# Fitting a nanobody around an arginine of an AhpC/TSA family protein

An arginine projects from a helix of the target, an AhpC/TSA family protein from Sphingomonadaceae, offering a binder both a positive charge and a long side chain to lie against. Every structure and binding outcome described here is a computed prediction, with no affinity measurement behind it.

Target sequence: MFGGHETHSCQSLLGWRQQAHIRVMIHAATLDVLADCEQTSPKWANLFQDVVDRLRHHGAGAKAPRVGERFPDFALPNEEGRYRTLYEMLGDGPVVLSFNRGGWCPYCRRELADWALHSSKLASLHARFVAVVPEVDGRLAILRDLLGGGAEVLCDVDHGVALRSGLAFRSDPELRRRYLECGLDLREIYGSDSWFLTVPATFAIDRSGIVRFAFVEPDFRLRADPGEVIAAFS

Starting nanobody: QVQLVESGGGLVQPGGSLRLSCVDSRSIISVSLINWYRQAPGKERELVAALDSGDDARYADSVKGRFTISRDNAKNTVYLQMRDLKPEDTAVYYCNLFNPRDYQLDPWGQGTQVTVSS

Predicted starting complex, target first:
Amino acid sequence: MFGGHETHSCQSLLGWRQQAHIRVMIHAATLDVLADCEQTSPKWANLFQDVVDRLRHHGAGAKAPRVGERFPDFALPNEEGRYRTLYEMLGDGPVVLSFNRGGWCPYCRRELADWALHSSKLASLHARFVAVVPEVDGRLAILRDLLGGGAEVLCDVDHGVALRSGLAFRSDPELRRRYLECGLDLREIYGSDSWFLTVPATFAIDRSGIVRFAFVEPDFRLRADPGEVIAAFS
Amino acid sequence: QVQLVESGGGLVQPGGSLRLSCVDSRSIISVSLINWYRQAPGKERELVAALDSGDDARYADSVKGRFTISRDNAKNTVYLQMRDLKPEDTAVYYCNLFNPRDYQLDPWGQGTQVTVSS
């Protein structure tokens, strides 16, 4: 039985904001400072650098769409469970498409806040920021709130779109143990026993579906500069 | 439960300065993504400044160079120092935390009104 009880979904838990608030408050004491988990302990810094080095050596992300290529269509559910396609969104204007690891990741939170800070500039270009995030059980709604109006957050069900785009890898047992030691159970966060992680990536996609900017980075600590991404639409 | 309480707003002339404060009784500002939003009448709430746990500050273009986000962990307080205020900065300002322990932004407080009148 993958993903626990096949009842996991990308939308908020069934219509009960009160239930979501109670669950969130109960979990507050169980999460650590996640930057310390991945970087600040000398014992563990080498573990994460080794992961990055292996991904780089094996060409992680090499199959992702490149500048000048057409980004393949996909359909993913938003925080309300309603499916959205890339080309439906492109009908309304250009898209900045970001694949990331989710709100548990401090680098992803910083990236998403940075894009939220660029919302007026995106609106002036009739462009939309779209985050593709593998988190389930109401977590997309939290990221949607961070991003604000005009942005979309889509659930990458079982990492399916990231995998097809060459933007995911399976974590090894030592990495899994380290996350669990930090209080992070990615199986619960992602609704799957697979232990996939997303390789962060950002694409500027014009209305015809052509990639104008691509940033694919095996080092999860590095993210595209929104100013450079937006400039690609000029 | 625990609330963020904004203060320091007021009426100011163009070119003036204000320092907004936000007090957090939970003592978690050191591990949170700290955000300042504003909402002008008839407009959507917009993020204007963010400060991560590593003290990397980011700003909307409309306020860059004029606003400074900071925190004082000993006082459990987050600040937004606003300088060279303009009429378009008139809004209710809200602070909010993205709490990594429970994957949420806090509930919105009452905010603090900033009015820049010429």

Residues are numbered sequentially along each chain, not by an antibody scheme. The arginine is target R110, initially paired with binder D52 and D56 in CDR2. Each trial modifies the reference, meaning the best design so far, and is compared with it.

## CDR2's edge and the CDR3 loop

Trial 1 makes the binder replacements D56E/Q104M. D56 forms a salt bridge with target R110, and Q104, in CDR3, rests against target I142. Predicted binding is essentially unchanged, so the starting design remains the reference. In a shifted pose, E56 finds no lasting partner and M104 only grazes target I142. Keeping a charge does not guarantee keeping its salt bridge.

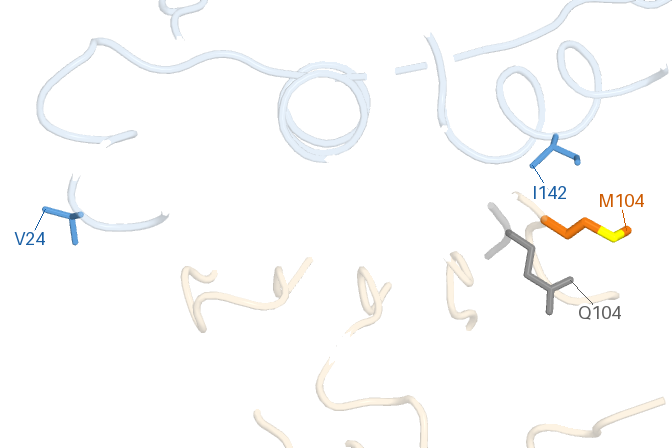
Q104M near target V24 and I142, with the old side chain in gray, the new one in orange and target residues in blue. The close-ups each come from a single predicted structure, whose polar contacts are dashed; the text goes by what most predictions agree on, which may be fewer bonds.

Trial 2 tries Q104I alone, again replacing the glutamine beside target I142. The variant is predicted to bind more weakly and is dropped. Isoleucine makes only marginal contact with that residue, perhaps because its branched shape fits poorly in this version of the loop.

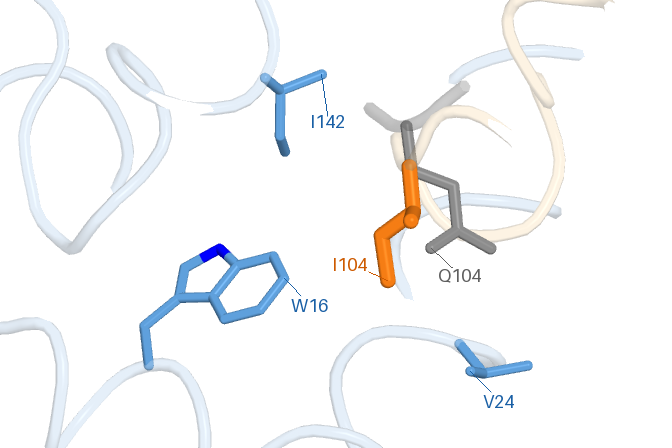
Q104I with target W16, V24 and I142.

Trial 3 introduces P100H in CDR3, where proline brushes target L31 and R109. This replacement is expected to help, and it enters the reference. The pose shifts, with histidine lying against target L31 and hydrogen-bonding to target R109. A larger, polar ring plausibly reaches surface that proline leaves unused.

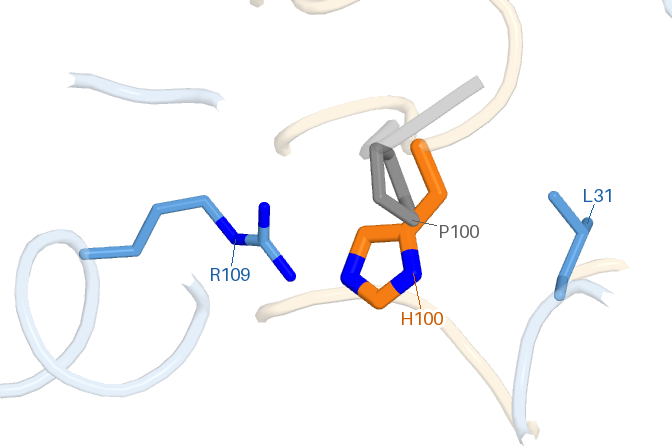
P100H beside target L31 and R109.

Trial 4 combines N99Y/Q104I in CDR3. N99 has no persistent target contact, while Q104 leans on target I142. The pair is predicted to bind more tightly, and both replacements are carried forward.

Y99 also lacks a stable partner, and I104 merely skims target W16, R23 and I142. However, the pose moves: binder H100 gains a hydrogen bond to target E38, and binder Y103 settles against target G103 and I142, while binder V31 and R101 lose their packing with target L31. The benefit may therefore be indirect. Q104I alone is unfavorable in an earlier background, but Y99 is never tested alone, so the credit stays with the pair.

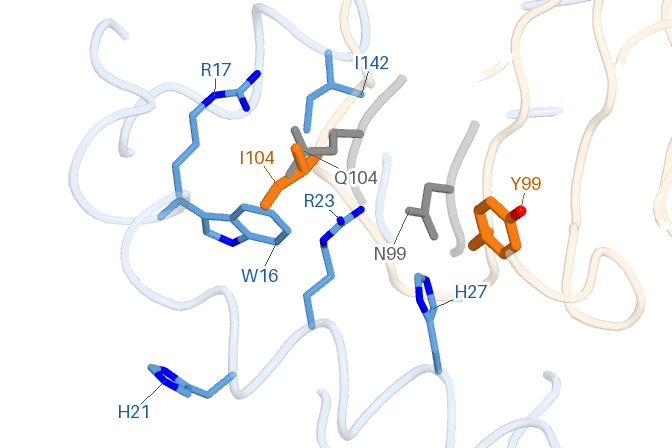
N99Y/Q104I with target W16, R17, H21, R23, H27 and I142.

## The rim formed by CDR1 and CDR3

Trial 5 makes S32P/D102E. S32 in CDR1 has no regular target partner, and D102 in CDR3 lightly touches target R23. Together they are expected to hurt, so neither is kept. P32 remains unengaged and E102 grazes target V24. In the altered pose, binder R58 gains a hydrogen bond to the backbone of target R110, but binder H100 loses its bond to target E38, a possible source of the setback.

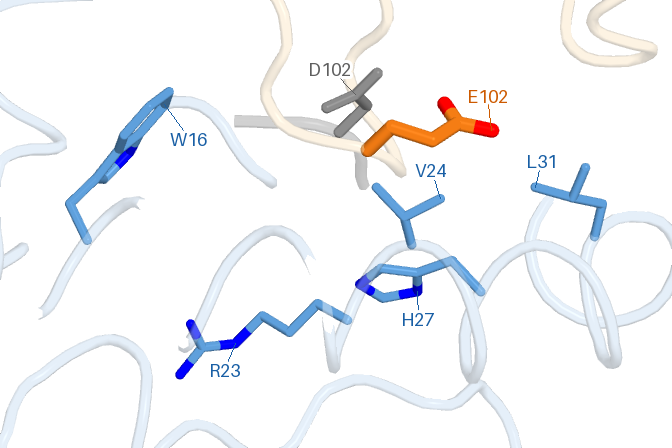
D102E with target W16, R23, V24, H27 and L31.

Trial 6 tests S30N/R101G. S30 in CDR1 brushes target L31, and R101 in CDR3 skims target L34, C182 and G183. The prediction hardly moves, and the reference stands. N30 lies against target L34, G101 has no lasting contact, and binder R58 again bonds to the backbone of target R110. Gains and losses may cancel, or each may matter little.

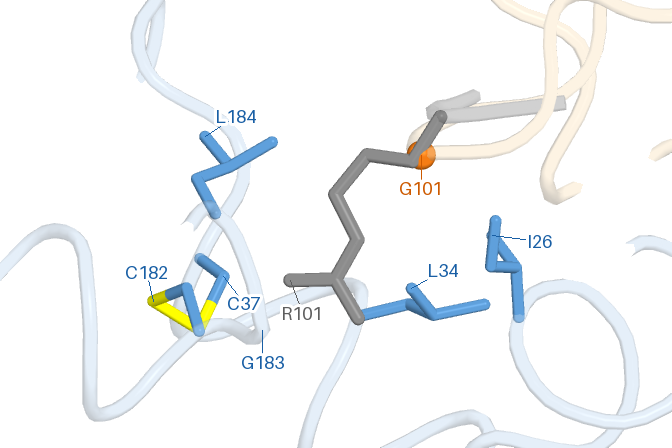
R101G with nearby target residues, including L34, C182 and G183.

## Around the target's R110 helix

Trial 7 introduces R58Y in CDR2. R58 lies against target R110 and D114, close to the like charge of the first and salt-bridged to the second. The variant is predicted to bind far more weakly and is discarded. Tyrosine hydrogen-bonds to target R110 and contacts target D114 and L117 as well, but these interactions apparently cannot replace what the positive side chain supplies.

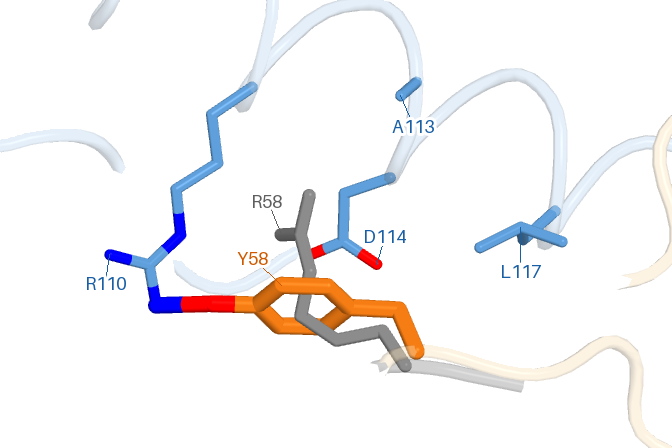
R58Y facing target R110, A113, D114 and L117.

Trial 8 replaces the same partner of target D114 with tryptophan, R58W. This is expected to hurt greatly, and R58 stays. No reliable pose emerges, so there are no new contacts to interpret. Lost charge and added bulk are only possible explanations.

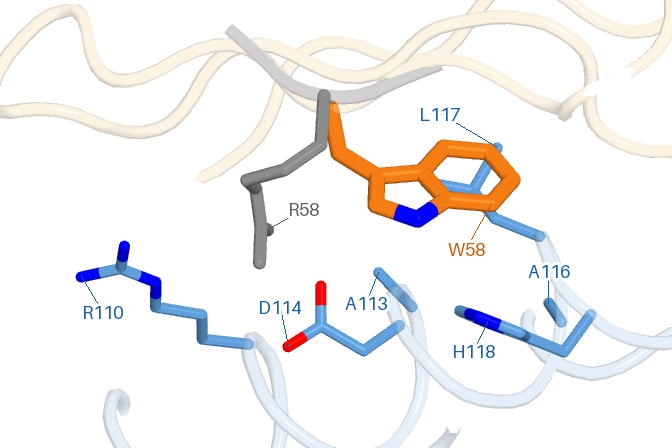
R58W laid onto the reference pose, near target R110, D114, L117 and H118.

Trial 9 pairs S32G/R58K, changing the unengaged CDR1 serine and the arginine that bridges to target D114. Predicted binding is about level, leaving the reference as it is. Lysine preserves the salt bridge and G32 grazes target E38. Elsewhere, binder Y37 takes over from binder L33 in packing against target L146, and binder E44 bonds to the backbone of target G149. The contrast with the aromatic replacements suggests that position 58 suits a flexible, positive side chain.

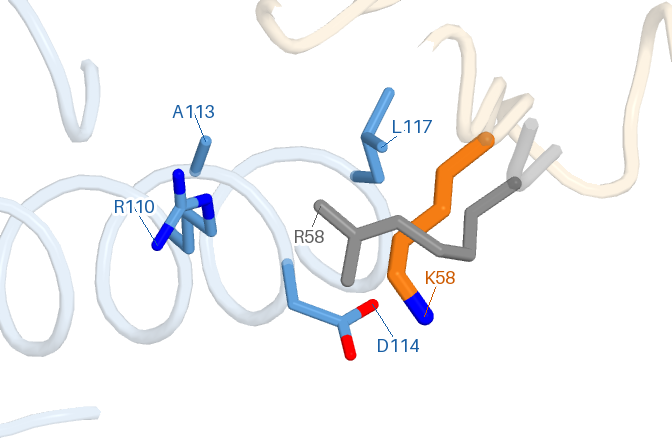
R58K with target R110, A113, D114 and L117.

Trial 10 makes D56W/H100W. D56 is salt-bridged to target R110, while H100 touches and hydrogen-bonds to target E38. This design is predicted to bind more tightly and becomes the reference.

In a new pose, W56 covers target R110, A113 and D114, and W100 nestles against target W104, R109 and L184. Binder V31 regains target L31, while binder R58 loses both its salt bridge and its closeness to target R110. Broad rings can cover nonpolar surface and lie along arginine side chains, which may outweigh the lost polar bonds. Neither tryptophan can be credited separately.

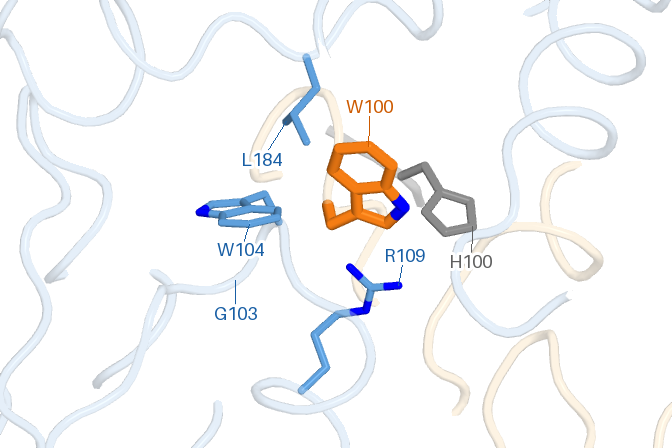
H100W with target G103, W104, R109 and L184, the old binder laid onto the new pose.

Trial 11 tries R58I, now that the arginine only brushes target D114 and L117. Weaker binding is predicted, and the replacement is dropped. Isoleucine sits against both residues, but the pose shifts, and binder V31, L33 and D52 lose packing with target L31, L146 and R110, respectively. Even without its salt bridge, R58 may support the overall fit near the acidic target D114.

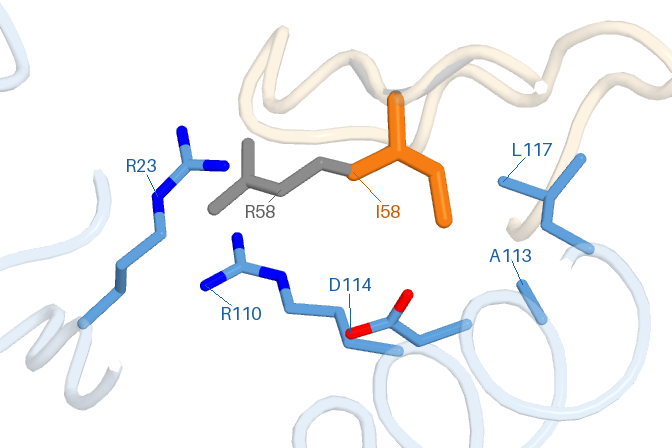
R58I near target R110, A113, D114 and L117, the old binder laid onto the new pose.

Trial 12 combines S27R/D52F. S27 in CDR1 grazes target L31, and D52 holds the remaining salt bridge to target R110. The combination is expected to hurt and is not adopted. R27 skims target I26 and L31, F52 lies against target R109 and R110, and binder W56 loses contact with target D114. Removing the charge pair is a likely cause, although this trial does not isolate it.

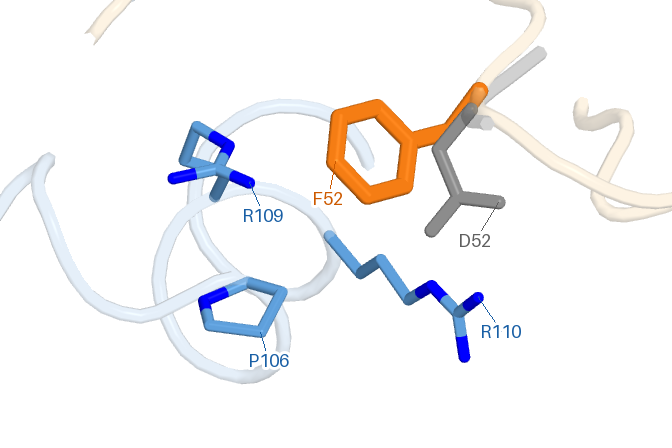
D52F beside target P106, R109 and R110.

## The target surface from E135 to L146

Trial 13 makes D102V/Y103F in CDR3. D102 lightly touches target I22. Y103 rests on target G103, E135 and R139, hydrogen-bonding to target E135 and the backbone of target G103 and W104. No clear change in binding is predicted, so the reference is retained. V102 brushes target H21 and I22, F103 meets target W104, R139 and I142, and binder F98 gains contact with target G103. New packing may compensate for the missing hydrogen bonds.

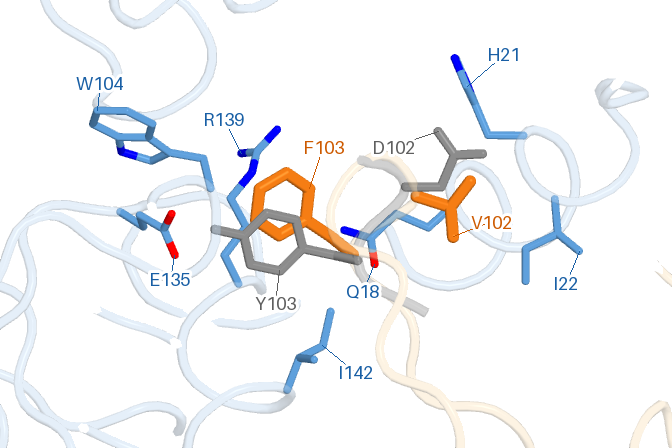
D102V/Y103F with target residues including H21, I22, W104, E135, R139 and I142.

Trial 14 introduces N35R in CDR1, where asparagine just reaches target L146. The variant is predicted to bind much more weakly, and N35 stays. Arginine forms a salt bridge with target D145 and presses against target L146, but the pose shifts and binder F98 loses target L143. The long side chain may disturb neighboring packing, though the contacts alone do not explain so large a loss.

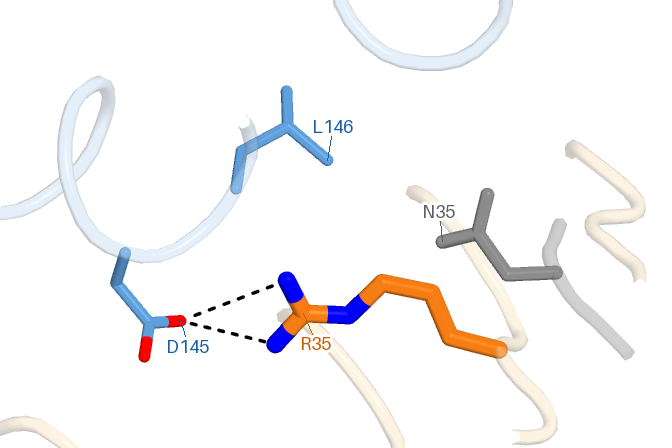
N35R next to target D145 and L146.

## The whole interface

The best design comes from trial 10. It carries D56W/N99Y/P100W/Q104I relative to the starting nanobody and is predicted to bind far more tightly, with a confidently modelled interface.

Final nanobody: QVQLVESGGGLVQPGGSLRLSCVDSRSIISVSLINWYRQAPGKERELVAALDSGDWARYADSVKGRFTISRDNAKNTVYLQMRDLKPEDTAVYYCNLFYWRDYILDPWGQGTQVTVSS

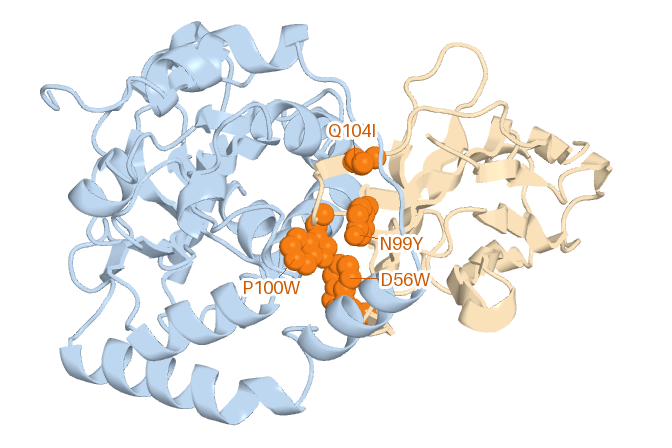
The final complex, with the target pale blue, the binder pale orange and side chains that differ from the start as orange spheres.

Around target R110, the predictions favor an acidic residue at binder position 52 and a flexible, positive one at 58. They also favor tryptophans at 56 and 100 as a pair, one covering the helix and the other meeting target W104, R109 and L184. Binder Y99 and I104 are likewise supported only together, while binder position 103 appears to accept either tyrosine or phenylalanine.

Unchanged binder residues complete the modelled interface: F98 against target R109, I142 and L143, L47 against target A113, A116 and L117, and L33, Y37 and L105 around target L146.

The predictions argue against aromatic residues or isoleucine at binder position 58, arginine at 35, and the pairs S27R/D52F and S32P/D102E. On this target, a new local contact appears worthwhile only when the rest of the interface can accommodate it.